Researcher: The target is a NUDIX domain-containing protein from Bacillaceae: MKLTKNNGREFLNFISISEEEIVDYLPLAGSFAVIKCEGKYLMCYNIWRKQWELPAGRREGDETPKECAIRELFEETGQIVSDLDFKGLLKFQKTISGEVGYNPVYFTEMVRLQPHT

The starting binder is a nanobody: QVKLEESGGGLVQAGGSLRLSCAASERISGGTDMAWFRQAPGAEREFVAVIQWEDPSTYYADSVKGRFTISRDNAKVTVYLQMNNLKREDTAVYFCAVVYQHGRKIGVLLNPYWGQGTQVTVSS

Folding the sequences together gives this model.
Amino acid sequence: MKLTKNNGREFLNFISISEEEIVDYLPLAGSFAVIKCEGKYLMCYNIWRKQWELPAGRREGDETPKECAIRELFEETGQIVSDLDFKGLLKFQKTISGEVGYNPVYFTEMVRLQPHT
Amino acid sequence: QVKLEESGGGLVQAGGSLRLSCAASERISGGTDMAWFRQAPGAEREFVAVIQWEDPSTYYADSVKGRFTISRDNAKVTVYLQMNNLKREDTAVYFCAVVYQHGRKIGVLLNPYWGQGTQVTVSS
Repeated sequence: MKLTKNNGREFLNFISISEEEIVDYLPLAGSFAVIKCEGKYLMCYNIWRKQWELPAGRREGDETPKECAIRELFEETGQIVSDLDFKGLLKFQKTISGEVGYNPVYFTEMVRLQPHT
Repeated sequence: QVKLEESGGGLVQAGGSLRLSCAASERISGGTDMAWFRQAPGAEREFVAVIQWEDPSTYYADSVKGRFTISRDNAKVTVYLQMNNLKREDTAVYFCAVVYQHGRKIGVLLNPYWGQGTQVTVSS
């Protein structure tokens, strides 16, 4: 599975943890929603950034990382899910500041994408 | 499952025109958009144009704006790309795709909605 390129951030590694352990990792960046359907992964093309990206975005309000992943999936792809499986954290380092951060990664497999009716 | 078939490509001199077609095997219900992408040798597949199904708004990549026009036939499940004033840098394999457009992002499944593509070659 290919992660989206992010200018200004360098991937360091992926950390397999339980969802309860997320509280031990700060700061948390946006959540990823990885959807597999028919053996392939759902991707977004960002017209302004001119690149392929996984569905993802920053938390809003008081939502959990899982709620964020579910909402971003809907906003970016129109796909509605009731739940997602936590898979771990994508650890990154900002190239200029050197700051480290973590993206929660959520996953599910769908039998078929949901057209709008 | 939706099957897409691109056609209309070919060899054309710079300044010329081509019209590409994309036929879908079945009607795509509301909220489902159609887009053209292209891929030059050694490059990533890049966005060209998108047209929404229900409210036929269009968006174009800056490199083709004013030269290319995306359209659809409401009576058929067919999308077209009229390409005018073609340039050498337009040389690529052109693919249509079933998409979901939300603002500046276009959600695309990586493989089952890509067809074989149609080659456009622009000579000097």

How does it sit?

Modeller: Numbering each chain sequentially, its CDR3 loop runs along a target strand. Binder Arg104, Ile106 and Val108 make backbone hydrogen bonds with target Ile47, Tyr45 and Met43, respectively. Framework residues Phe37, Phe47 and Trp114 cover the target's Tyr45, Ile47 and Trp52. All structures and outcomes here are computed, not measured.

Researcher: What does R104S do in the first round?

Modeller: Besides its backbone bond, binder Arg104 rests against target Trp48. Predicted binding is essentially unchanged, so the start remains the running best. Serine loses Trp48 but keeps the bond, and binder Leu109 gains contact with target Thr77. The long side chain seems dispensable here.

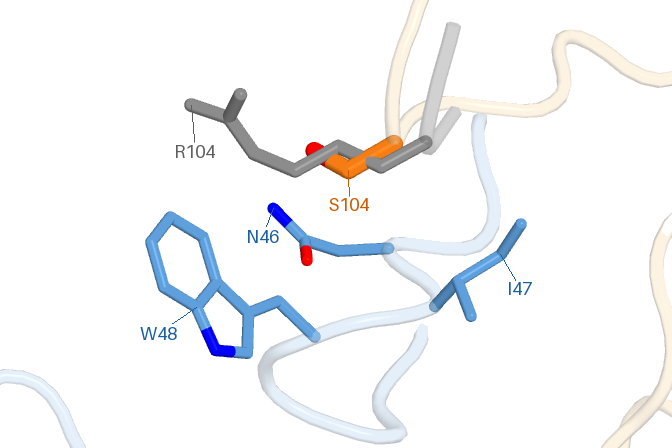
R104S beside target Asn46, Ile47 and Trp48, with the old side chain gray, the new one orange and target residues blue. The close-ups each come from a single predicted structure, whose polar contacts are dashed; a bond that most other predictions lack is treated as absent in the text.

Researcher: And I106F with L109W?

Modeller: Binder Ile106 lies against target Ile47, and Leu109 against target Cys37, Leu42 and Leu113. The pair is predicted to diminish binding. No reliable pose emerges, though two larger rings may crowd these hydrophobic patches.

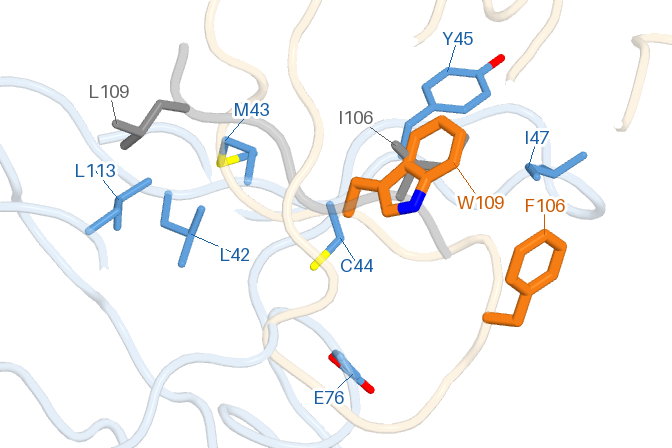
I106F and L109W overlaid on the earlier pose, near target Leu42, Ile47 and Leu113.

Researcher: What about I106T and L109M?

Modeller: These alter the same hydrophobic contacts, and the variant is predicted to bind more weakly. Its placement is uncertain. Polar threonine or flexible methionine could fit less snugly, but their effects can't be separated.

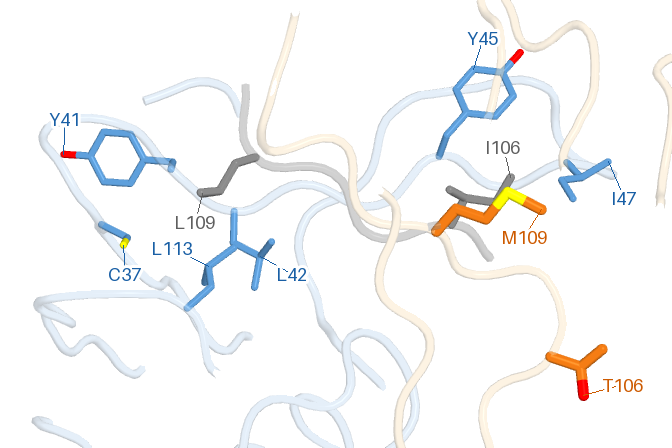
I106T and L109M overlaid on the earlier pose, near target Cys37, Leu42 and Ile47.

Researcher: How does Y100D fare?

Modeller: Binder Tyr100 spreads across target Glu76, Thr77, Gly78 and His116. The substitution is predicted to diminish binding sharply, leaving no dependable pose. In this design, losing the ring and adding negative charge near target Glu76 may both be costly.

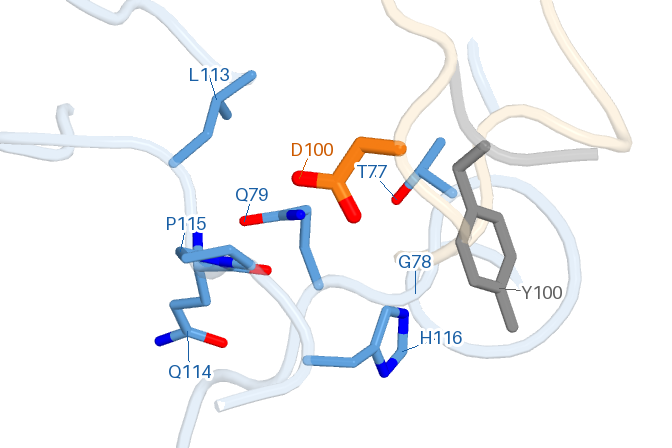
Y100D overlaid on the earlier pose, near target Thr77, Gly78 and His116.

Researcher: Suppose G31A, Y100V, G107K and Y113F come together?

Modeller: Apart from Tyr100, these binder residues only graze the target: Gly31 at His116, Gly107 at Met43, Cys44 and Glu76, and Tyr113 at Glu38 and Leu113. Weaker binding is predicted, with the geometry unresolved. Lysine may need more room than glycine leaves.

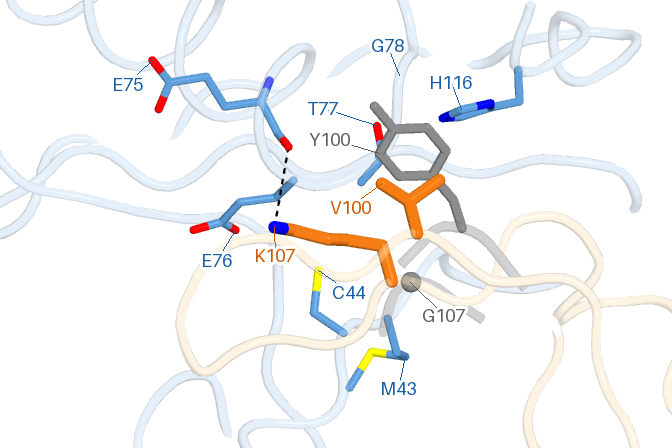
Y100V and G107K near target Met43, Cys44, Glu76 and His116.

Researcher: And Y100D, R104Y, K105G and I106G?

Modeller: Binder Lys105 forms salt bridges with target Glu53 and Glu76, while the other three touch target residues including His116, Trp48 and Ile47. This variant is predicted to bind far more weakly and can't be placed reliably. Two glycines remove side chains and probably loosen the loop.

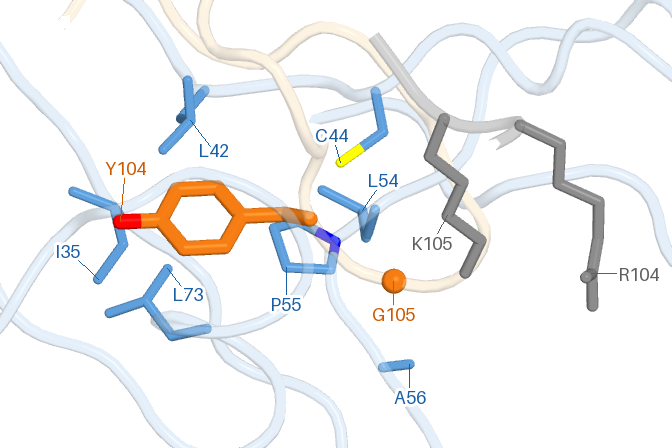
R104Y and K105G overlaid on the earlier pose, with target Leu42, Cys44 and Leu54.

Researcher: What of Y100Q, R104H, I106D and L110F?

Modeller: Binder Leu110 touches target Met43, and the others again meet the target around His116, Trp48 and Ile47. Predicted binding falls steeply. The new contacts are unclear, but aspartate would plausibly be a poor neighbour for the target's nonpolar Ile47.

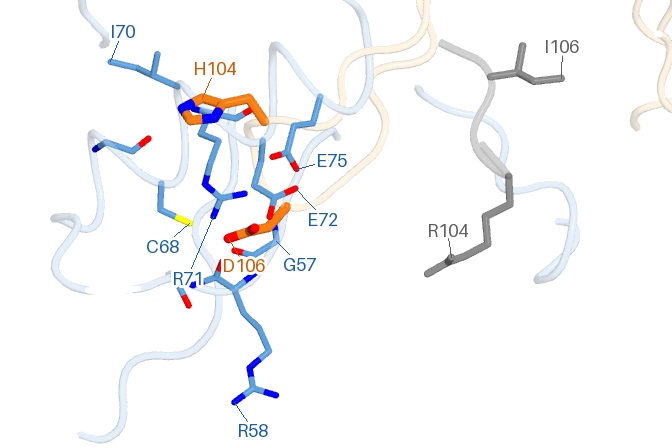
R104H and I106D overlaid on the earlier pose, with target Arg58, Arg71 and Glu75.

Researcher: Then R104D with G107K?

Modeller: Binder Arg104 leans on target Trp48, and Gly107 skims the target strand. Together the substitutions are predicted to diminish binding, so the start is still the running best. Without a trustworthy pose, crowding by lysine is only a possibility.

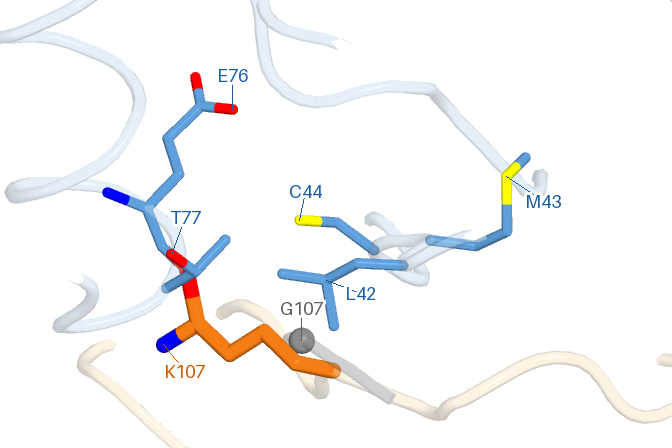
G107K among target Met43, Cys44, Glu76 and Thr77.

Researcher: What happens with I106L alone?

Modeller: Binder Ile106 bonds to the backbone of target Tyr45 and touches target Ile47. The leucine version is predicted to bind more tightly and becomes the running best. It keeps both interactions, so the contacts don't explain the gain. Branching farther from the backbone may simply fit better.

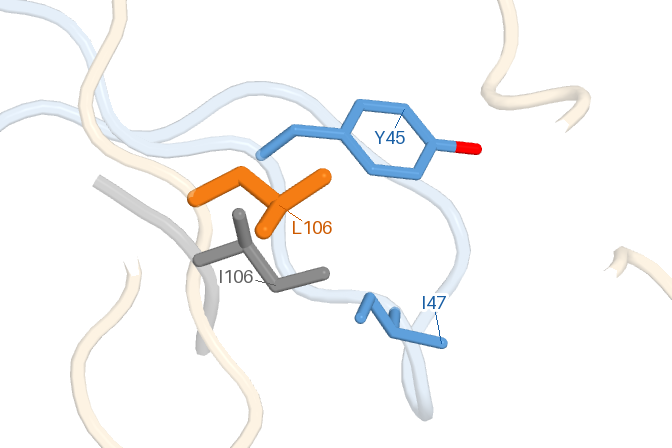
I106L beside target Tyr45 and Ile47.

Researcher: On that design, what do V108L and N111K do?

Modeller: Binder Val108 pairs with target Met43 and presses on Trp52, while Asn111 brushes target Lys40. They are predicted to diminish binding greatly, and no clear pose results. Leucine might overfill the space, and the new lysine might repel the target's.

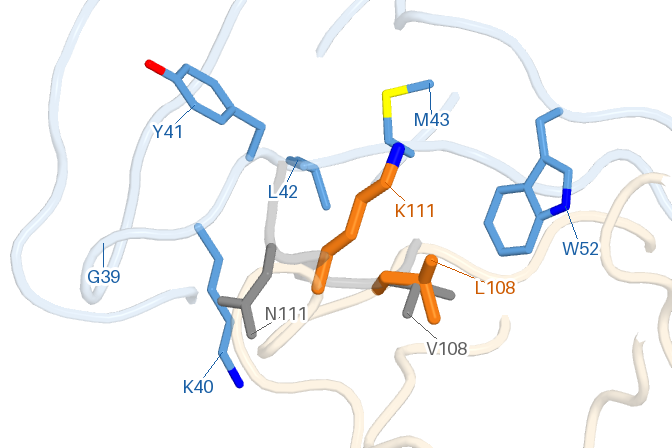
V108L and N111K overlaid on the earlier pose, near target Lys40, Met43 and Trp52.

Researcher: How about K105H, G107S, L110Y and N111D?

Modeller: Binder Lys105 has its salt bridges but sits near the target's like-charged Arg49. Gly107 lightly touches target Met43 and Cys44, Leu110 target Lys40 and Tyr41, and Asn111 target Lys40. The set is predicted to boost binding, and all four carry forward.

His105 nestles against target Cys44, Asn46 and Glu76, hydrogen bonding to Asn46, and Ser107 reaches target Thr77. Tyr110 adds a backbone bond with target Tyr41 and covers Met43 and Trp52, while Asp111 still only grazes target Lys40. Longer strand pairing and less repulsion may outweigh the lost salt bridges, though no single substitution can take the credit.

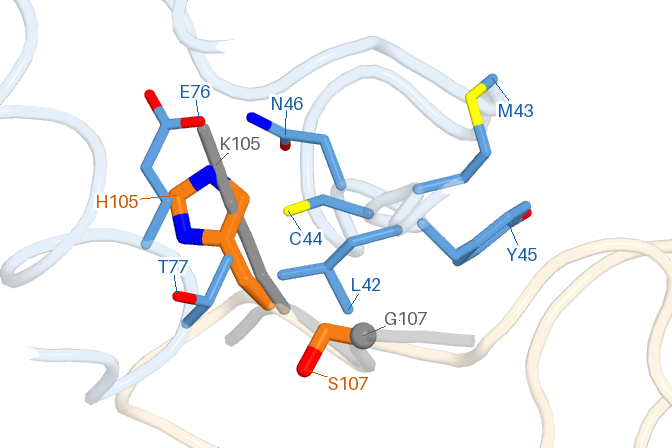
K105H and G107S near target Cys44, Asn46, Glu76 and Thr77.

Researcher: What follows from G31A, L106R, L109Y and Y110L?

Modeller: Binder Gly31 skims target His116, and Leu106 meets target Ile47. Leu109 sits among target Cys37, Lys40, Leu42 and Leu113, and Tyr110 covers target Met43 and Trp52. Much weaker binding is predicted, without a settled pose. Disturbing several hydrophobic contacts at once is a likely cause.

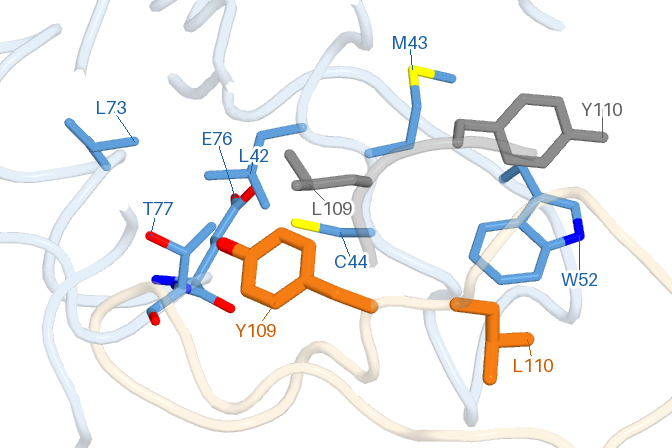
L109Y and Y110L overlaid on the earlier pose, near target Leu42, Met43 and Trp52.

Researcher: And Q101V with R104E?

Modeller: Binder Gln101 has no consistent contact, while Arg104 touches target Asn46 and Trp48, close to Arg49. The pair is predicted to diminish binding. Val101 grazes target His116, Glu104 keeps only the backbone bond, and binder Tyr100 loses target Thr77 and Gly78. Since serine was tolerated at 104 earlier, a shift in the loop may matter more than losing arginine.

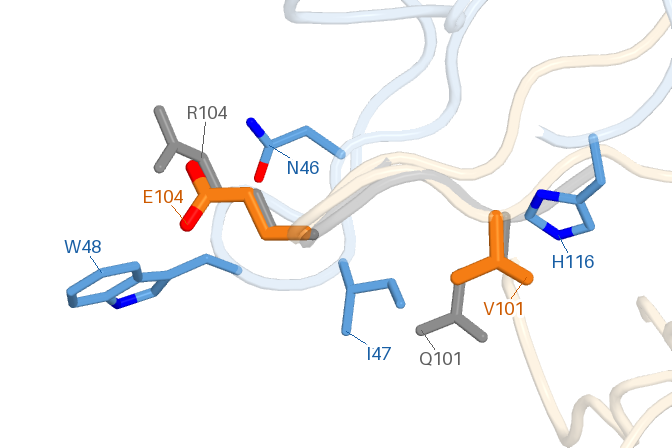
Q101V and R104E with target Asn46, Ile47, Trp48 and His116.

Researcher: What does G30S do?

Modeller: Binder Gly30, in CDR1, makes no lasting contact with the target. Predicted binding stays about level, and the running best keeps glycine. Serine finds no partner either, which probably explains the indifference.

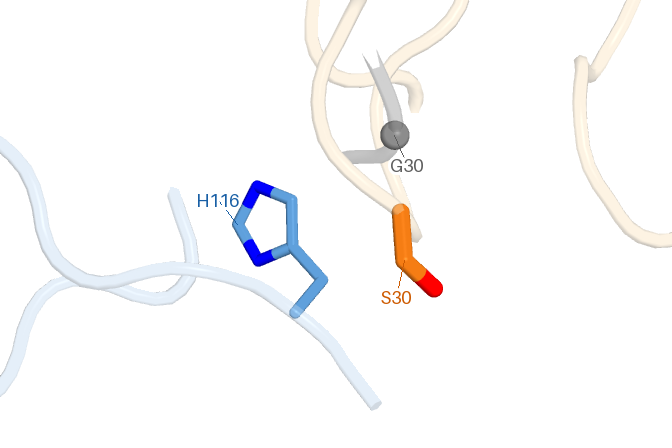
G30S with target His116.

Researcher: How do H105A, L106I, L109F and P112Y fare?

Modeller: Binder His105 meets target Cys44, Asn46 and Glu76, the leucines hold their hydrophobic patches, and Pro112 now has no regular partner. This combination is predicted to bind far more weakly. Its pose is uncertain, but alanine may leave a gap while phenylalanine crowds its site.

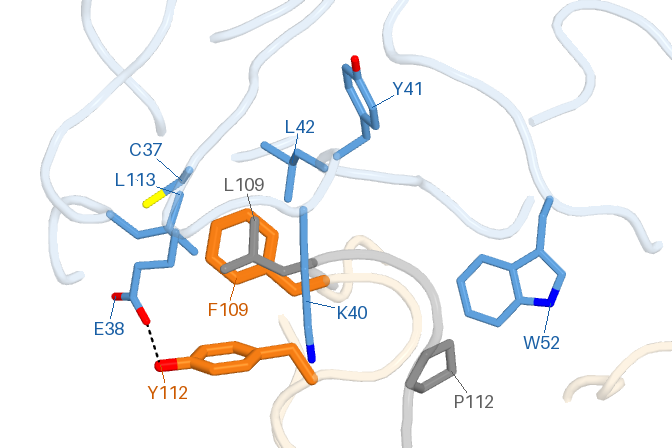
L109F and P112Y near target Cys37, Lys40, Leu42 and Leu113.

Researcher: And H102T, R104I, H105V and L109Y?

Modeller: Binder His102 touches target Glu75 and bonds to its backbone; Arg104, His105 and Leu109 sit as just described. The set is predicted to diminish binding severely. Thr102 and Ile104 preserve their hydrogen bonds, but Val105 retains only target Cys44, and Tyr109 only target Leu113. Those bonds apparently can't make up for thinner packing.

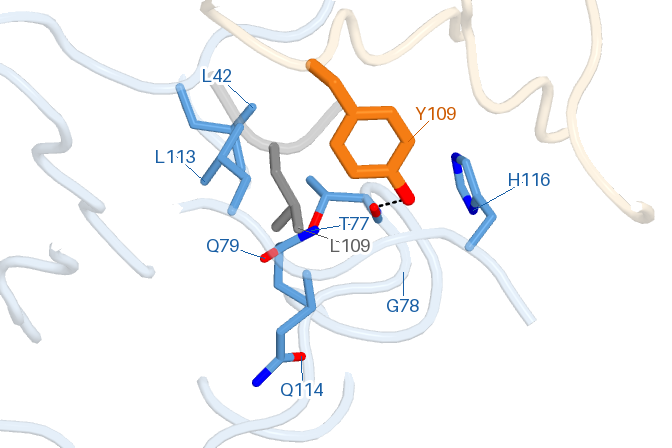
L109Y, with the old binder overlaid on the new pose, near target Leu42, Thr77 and Leu113.

Researcher: What about D33A with Y100D?

Modeller: Binder Asp33 grazes target His116, and Tyr100 lies on target Thr77, Gly78 and His116. The pair is predicted to boost binding and joins the running best. Ala33 has no stable contact, and Asp100 keeps only His116. Binder His102 shifts its packing from target Glu75 to Glu76, and His105 loses its hydrogen bond to target Asn46.

Y100D alone was very damaging in the starting design, so context matters. Removing binder Asp33 may make a new negative charge easier to accommodate, but the intervening loop substitutions could also be responsible.

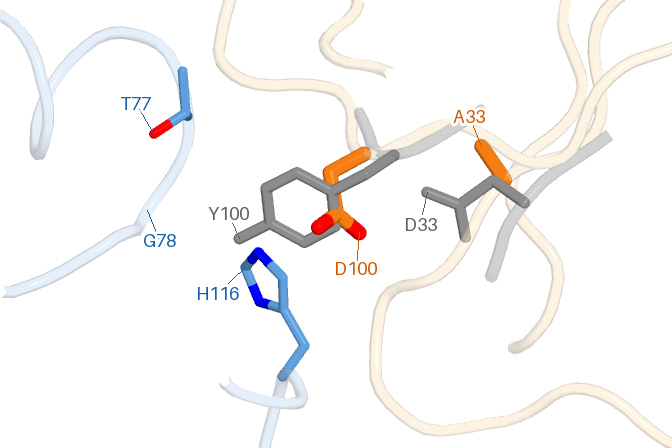
D33A and Y100D near target Thr77, Gly78 and His116.

Researcher: What do R104Y and V108Y do?

Modeller: Both binder positions make backbone bonds, with Arg104 also against target Asn46 and Trp48, and Val108 against target Trp52. The variant is predicted to bind much more weakly and is dropped. No convincing pose appears; tyrosine may be too bulky at 108, as leucine may have been.

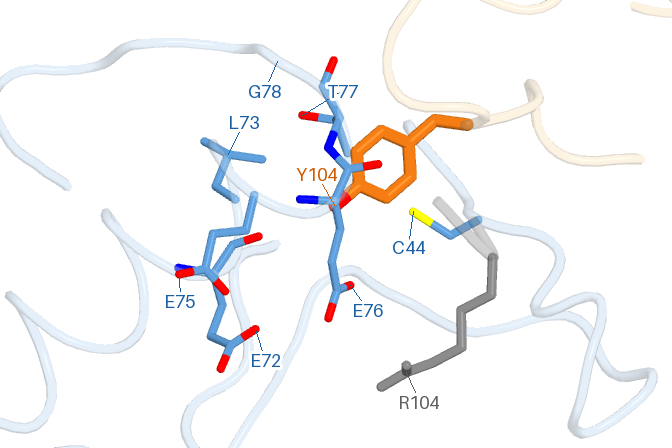
R104Y overlaid on the earlier pose, with target Cys44, Glu75 and Glu76.

Researcher: Which design comes out best overall?

Modeller: The one carrying D33A, Y100D, K105H, I106L, G107S, L110Y and N111D. It has a confidently modelled interface and is predicted to bind far more tightly than the start: QVKLEESGGGLVQAGGSLRLSCAASERISGGTAMAWFRQAPGAEREFVAVIQWEDPSTYYADSVKGRFTISRDNAKVTVYLQMNNLKREDTAVYFCAVVDQHGRHLSVLYDPYWGQGTQVTVSS

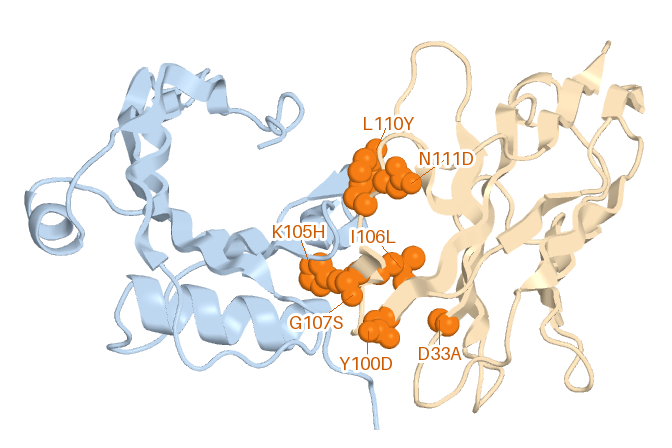
The final complex, with the target pale blue, the binder pale orange and side chains that differ from the start as orange spheres.

Researcher: So what does this target want from a binder?

Modeller: The predictions favor a loop that pairs along the target strand, with binder positions 104, 106, 108 and 110 bonding to the backbones of target Ile47, Tyr45, Met43 and Tyr41. Aromatic framework residues cover the target's Tyr45 and Trp52 alongside.

On the binder, they favor leucine at 106, the only gain isolated to one substitution, and keeping the aliphatic Val108 and Leu109. Histidine at 105, small serine at 107, aromatic tyrosine at 110 and aspartate at 111 are favored as a group, with Asp111 ultimately forming a salt bridge to target Lys40. Binder His102 ends up hydrogen bonding to target Thr77 and His116, while Asp100 is supported only alongside Ala33 in the remodelled loop.

They argue against lysine at 107, larger side chains at 108, rings at 109, and polar or charged residues at 106. Each of those appeared only with other substitutions, so these cautions remain inferences.